# Fitting a minibinder to a bacterial methyltransferase

A serine stands out on an exposed β-strand of this bacterial methyltransferase, a small polar residue among largely hydrophobic neighbours. The starting design, a 77-residue minibinder, pairs its first strand with that strand and lays two helices over the adjoining surface.

Target: MFRRVWDWLAPGGDFVFSCEHPVFTAEGSQEWYPGPGGAPLHWPVDRYFTEGRRTARFLGCDVVKYHHTLTTYVQTLLETGFVLKALVEPKPDPRLMDVPGMADELRRPMMLLLSAHKPE

Starting binder: GEDIVFVFDDRYLEAFRMSAEDVIRIFEQIYNDALAKFLRRLARSGRSRPGPYDDFMEAFREELAELIRRLRERRRR

The predicted pose of the binder on its target:
Amino acid sequence: MFRRVWDWLAPGGDFVFSCEHPVFTAEGSQEWYPGPGGAPLHWPVDRYFTEGRRTARFLGCDVVKYHHTLTTYVQTLLETGFVLKALVEPKPDPRLMDVPGMADELRRPMMLLLSAHKPE
Amino acid sequence: GEDIVFVFDDRYLEAFRMSAEDVIRIFEQIYNDALAKFLRRLARSGRSRPGPYDDFMEAFREELAELIRRLRERRRR
């Protein structure tokens, strides 16, 4: 996909790419490891360097997702010819910390954004 | 050099005439709004922990798609 964007994008254009964060996708279940009473104990990170398919449950059915390392995302952009301009990991707004459970969303990233530039 | 291509997952590819900074800012806003809505819903259900985040990701994709549709309509005008 990155090469198709490169071919389509005019020189001097920008590419903003978003995905689920590698920390979020690595283990695959996309659930907190439970502690006493079912509380969120740890977010599991496992099989991080084994890229490829992951299965998560959705409405009782398996959903296929894919896991890539941070290196793969960044290096593929660079090797395609892009200049990396920004890397952003969206995080909870401090004004929303009164929402129950929001503090746990600071314990690991969920999403990754990359901003890349096609040179003139 | 002001064309922006935005991709969410491998499934969405949209082109806009806006700054990359604005796209990132809008994404962060939608992320926070969807996450807050999801967590408030969870708290009302009485569950002690979030279930699979696929429900959040579906809601988030719907809000993002609607924003993209509105931006397309403005661009055509």

All structures and binding outcomes here are computed, not measured. Each trial makes swaps in the parent sequence, meaning the best binder up to that point.

## Trial 1: G1Q+S48G

Q: What follows from putting glutamine at the N-terminus and glycine in the loop between the helices?

A: Predicted binding is essentially unchanged. Binder position 1 only grazes the target either way, while G48 lacks the hydroxyl that bonded to the backbone of target G37. That bond seems dispensable, or is offset by new ones from binder D3 to target H68 and Y73. Neither swap is kept.

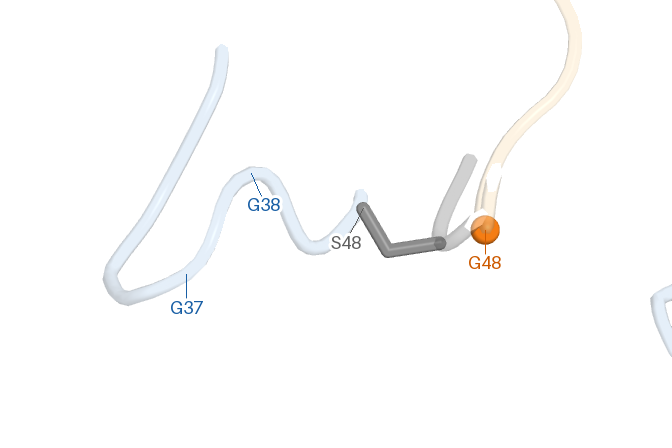
S48G beside target G37 and G38, with the old side chain gray, the new residue orange and the target blue. The close-ups each come from a single predicted structure, whose polar contacts are dashed; the description keeps to bonds found in a majority of the models.

## Trial 2: V5T+E28A

Q: How does the binder fare with a hydroxyl in its first strand and a shorter residue in its first helix?

A: Predicted affinity holds about level, and the parent sequence stays. Binder V5 rests against target W8 and F15 and pairs with the backbone of D14 and V16. T5 instead hydrogen-bonds to target S18 and touches C19 and M111, suggesting that the strand has slid. A28 loses the glutamate's contact with target P90.

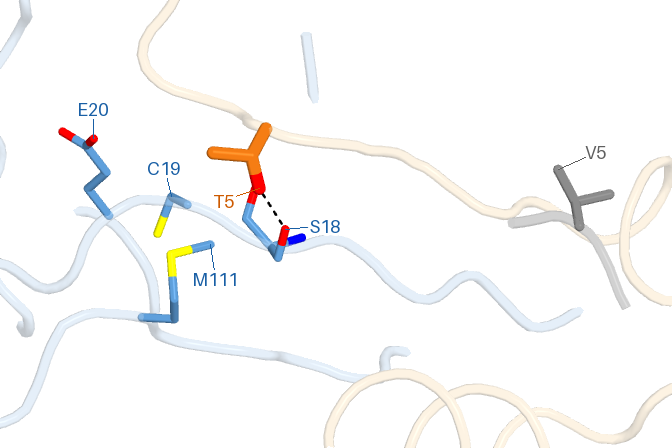
V5T near target S18, C19, E20 and M111, with the old binder laid onto the new pose.

## Trial 3: L35M+S48D

Q: What do methionine in the first helix and aspartate in the following loop do?

A: The predicted effect is neutral, so neither is retained. Flexible M35 keeps leucine's contacts with target M102 and E105 and also reaches M110. D48 gives up the bond to target G37, again suggesting that little depends on it.

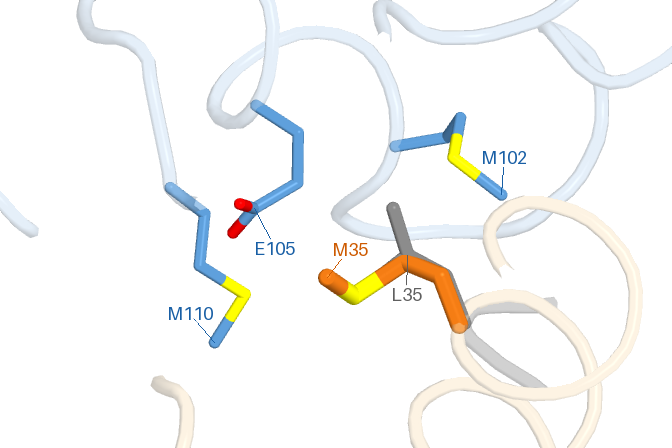
L35M among target M102, E105 and M110.

## Trial 4: D9N+R49L

Q: What happens when two loop residues lose their charges?

A: Predicted binding stays much the same. Binder position 9 bonds to target S18 through its backbone, which asparagine does equally well. L49 adds target W32 and P40 to arginine's contacts with P34 and G38, without evident benefit. Both swaps are set aside.

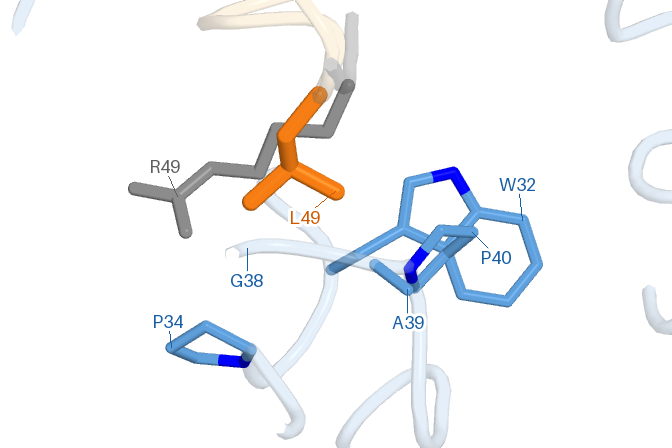
R49L with target W32, P34, G38, A39 and P40.

## Trial 5: F56M

Q: How does methionine compare with phenylalanine in the second helix?

A: Predicted affinity barely moves, and F56 remains. Either side chain lies against target M110, so this hydrophobic contact apparently does not require a ring.

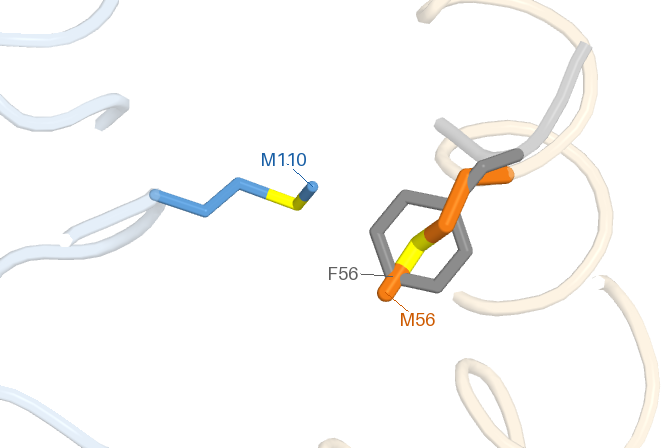
F56M next to target M110.

## Trial 6: F27Y

Q: What comes of adding a hydroxyl to this ring in the first helix?

A: Predicted binding is improved. Y27 still lies against target S18, P90 and L113, loses contact with M111, and gains a hydrogen bond to S18. Tyrosine probably suits this spot because its ring covers hydrophobic surface while its tip gives the serine a polar partner. F27Y enters the parent sequence.

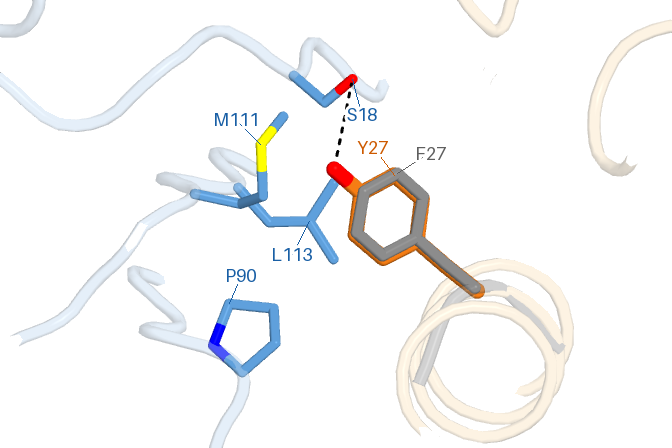
F27Y with target S18, P90, M111 and L113.

## Trial 7: D54E

Q: Does lengthening an acidic side chain in the second helix matter?

A: Predicted binding is about unchanged. Both acids touch target F58 and form a salt bridge with K65. E54 also comes near target E20, whose like charge may cancel any benefit of the longer reach. The parent sequence keeps D54.

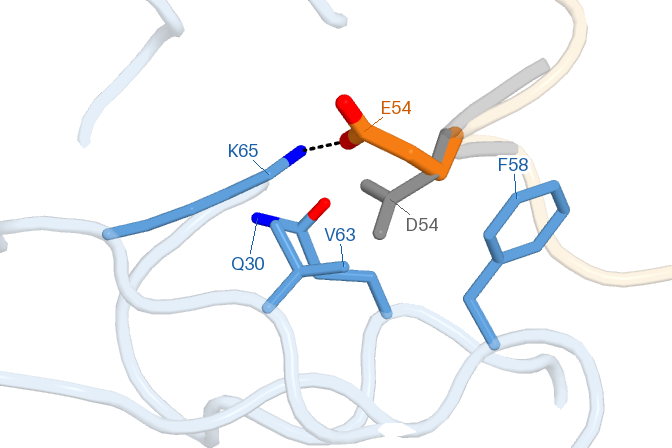
D54E near target Q30, F58, V63 and K65.

## Trial 8: I4V+F8Y+D54E

Q: What if D54E comes with two conservative swaps in the first strand?

A: Predicted affinity increases, and all three are carried forward. V4 keeps isoleucine's contacts with target D14 and V16. Y8 settles against target S18 and M111, where the parent's F8 only brushes S18. E54 retains target F58 and K65 and adds V63. Since D54E alone is neutral, the strand swaps probably contribute, but no single swap can be credited.

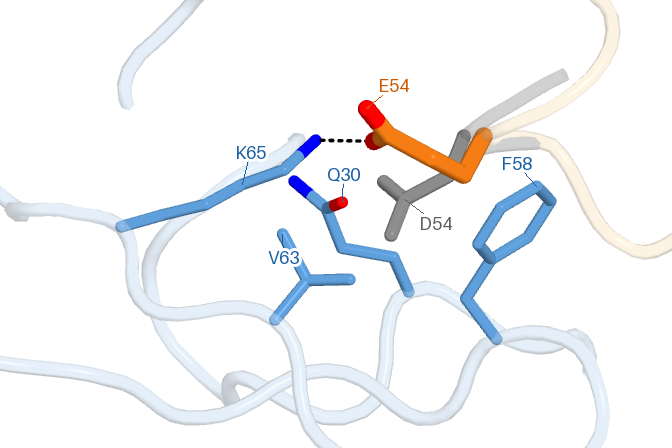
D54E with target Q30, F58, V63 and K65 around it.

## Trial 9: D3R+Y31W

Q: How do a charge reversal in the first strand and a larger ring in the first helix play out?

A: The pair is expected neither to help nor to hurt, and is dropped. R3 preserves the backbone bond to target D14. W31 adds target P92 to tyrosine's contacts with P90, K91, M110 and M111. Meanwhile binder Y27 loses its hydrogen bond to target S18, so gains and losses may balance.

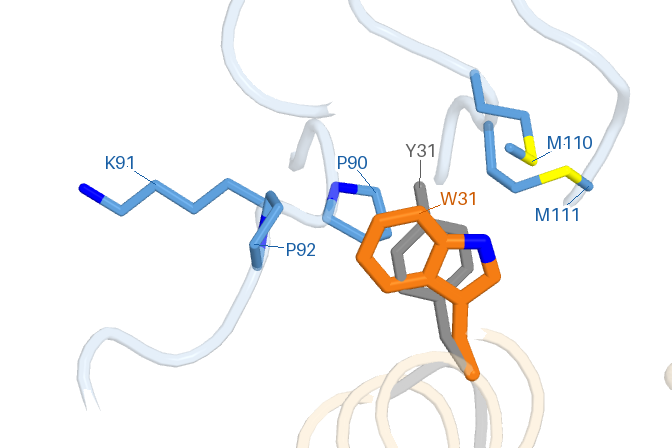
Y31W against target P90, K91, P92, M110 and M111.

## Trial 10: I24V+P52V

Q: What is the effect of placing a valine in each helix?

A: The predicted effect is positive, and both join the parent sequence. V24 touches target V88 and L113 just as isoleucine does, while V52 loses proline's contact with target F58. Small gains and losses elsewhere do not clearly explain the result. Replacing proline may let the start of the second helix settle differently, but neither swap is tested alone.

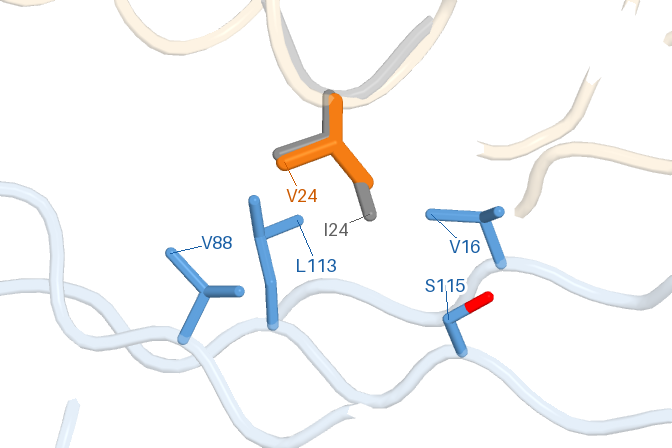
I24V beside target V16, V88, L113 and S115.

## Trial 11: V5A+D9R+E28R

Q: What if a strand valine shrinks while acids in a loop and the first helix become arginines?

A: Predicted binding is reduced, so the swaps are discarded. Binder A5 keeps its backbone pairing but trades contacts with the target's V5 and L9 for W8. R9 gains a salt bridge to target E20, and R28 holds target V88 but loses P90. Thinner hydrophobic packing may outweigh the new charge pair, though the cause is not isolated.

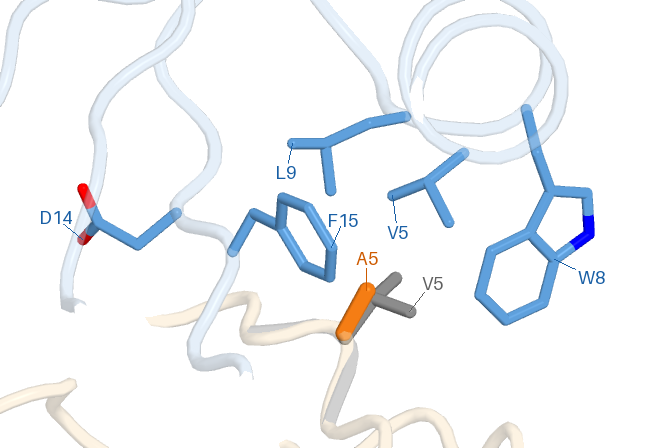
Binder V5A with the target's V5, W8, L9, D14 and F15.

## Trial 12: V24W+P50K

Q: How does the binder respond to tryptophan in its first helix and lysine in the following loop?

A: Predicted affinity decreases. W24 keeps target V88 and L113 and extends to A86 and S115, while K50 touches target E31 as proline does. The bulky ring may disturb the helix's seating, or the loop may miss proline's stiffness. Binder R61 also gains a salt bridge to target E20 but approaches the like-charged K65. The parent sequence stands.

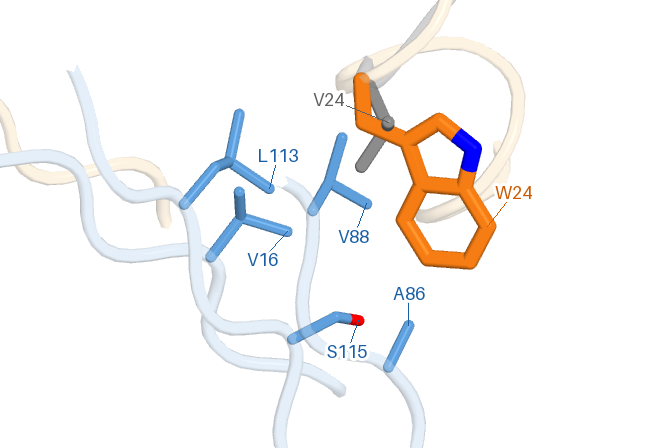
V24W among target V16, A86, V88, L113 and S115.

## Trial 13: F6L

Q: What does exchanging a first-strand phenylalanine for leucine do?

A: It is predicted to weaken binding and is not kept. Binder F6 spans target V16 and S18, whereas L6 reaches only V16. The broad, flat ring probably covers the paired strands in a way that a smaller, branched side chain cannot.

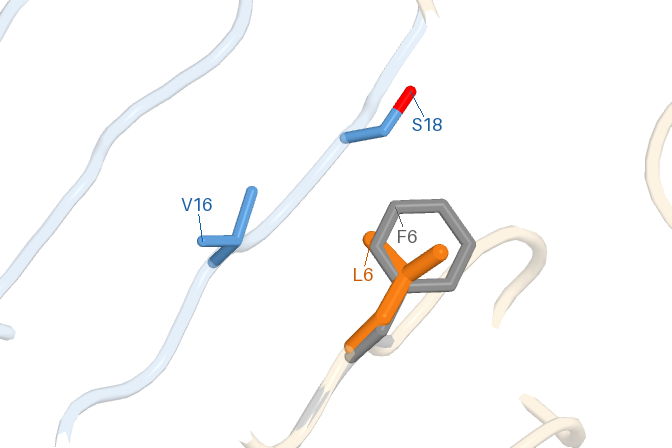
F6L beside target V16 and S18.

## Trial 14: V5N+Y31H

Q: What results from asparagine in the first strand and histidine in the first helix?

A: The predicted effect is negative, and both are rejected. The pose shifts: binder N5 leaves the target's V5, L9, D14 and V16 to hydrogen-bond with S18, and binder D3 loses its pairing with target D14. H31 keeps target P90 and M111 but loses K91 and M110. Threonine at position 5 moves similarly in trial 2 without a net penalty, so the shift alone may not explain this loss; the smaller ring could contribute.

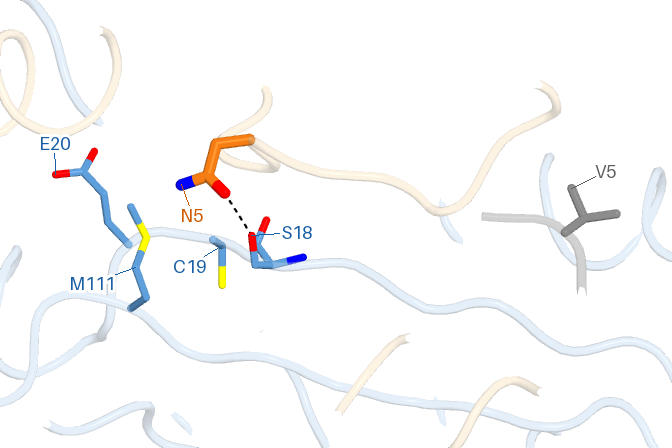
V5N near target S18, C19, E20 and M111, with the old binder superposed on the new pose.

## Trial 15: D10I+Y53D

Q: What happens with isoleucine in the loop after the first strand and aspartate in the second helix?

A: Predicted binding is greatly reduced, and the parent sequence is retained. Binder Y53 nestles among target F24, W43, E105 and M110 and hydrogen-bonds to W32, E105 and R108. D53 replaces all this with a salt bridge to target K65. Position 10 goes from no lasting contact to skimming target M1, so the vacated tyrosine pocket is the likelier cause, although the swaps are not separated.

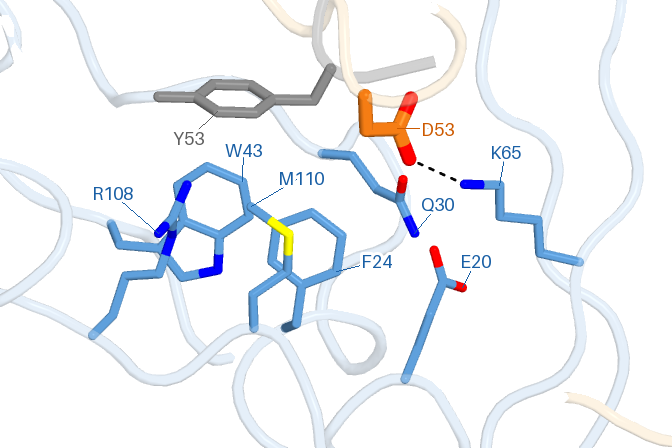
Y53D with target residues including F24, W43, K65, R108 and M110.

## Trial 16: V4R

Q: How does a long, positive side chain fare at this first-strand position?

A: Predicted affinity decreases sharply, so V4 stays. R4 forms a salt bridge with target D14 but gives up valine's contact with V16. Farther along, target S18 loses its hydrogen bonds to binder D9 and Y27, though it gains one from V7. Arginine appears to unsettle the strand pairing by more than its salt bridge repays.

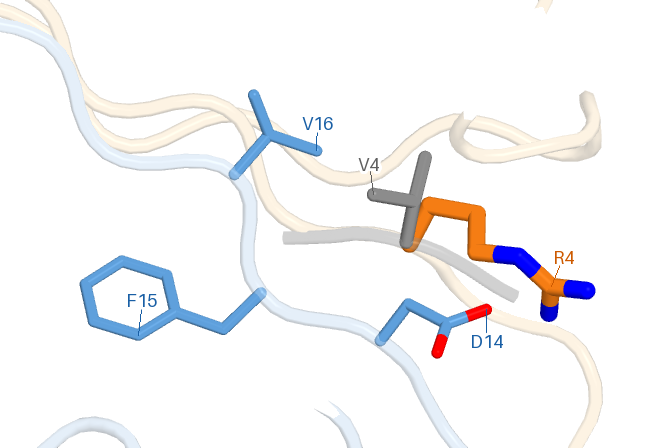
V4R alongside target D14, F15 and V16.

## The final design: I4V+F8Y+I24V+F27Y+P52V+D54E

The best design emerges from trial 10 and includes the swaps from trials 6 and 8. Its predicted binding is greatly improved over the start, and its interface is modelled with confidence.

Final binder: GEDVVFVYDDRYLEAFRMSAEDVVRIYEQIYNDALAKFLRRLARSGRSRPGVYEDFMEAFREELAELIRRLRERRRR

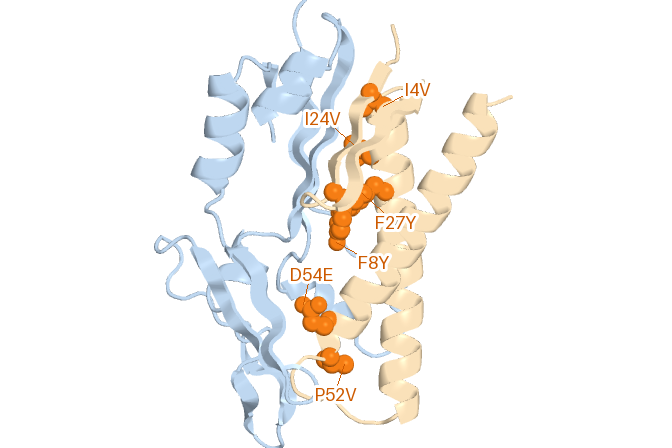
The whole final complex, with the target pale blue, the binder pale orange and side chains that differ from the start as orange spheres.

## What this target wants from a binder

The predictions favor a binder strand whose backbone pairs with target D14, V16 and S18, carrying compact, β-branched hydrophobic residues at 4, 5 and 7 and aromatic rings at 6 and 8.

In the first helix, they favor tyrosine at 27, the only swap to improve predicted binding on its own, plausibly through its bond to target S18. A modest aliphatic residue at 24 suits target V88 and L113, and a large ring at 31 covers target P90 and M110. Binder N32 bonds to the backbone of target K91 and D93, while binder L35 and L39 meet target M102.

In the second helix, Y53 appears to be an anchor, combining aromatic packing with hydrogen bonds. An acid at 54 pairs with target K65, and either phenylalanine or methionine serves at 56.

The predictions argue against arginine at 4 and leucine at 6. Less certainly, because these come in combination, they disfavor aspartate at 53, tryptophan at 24, histidine at 31, and alanine or asparagine at 5. A new salt bridge is not expected to help when it comes at the cost of hydrophobic packing or strand pairing.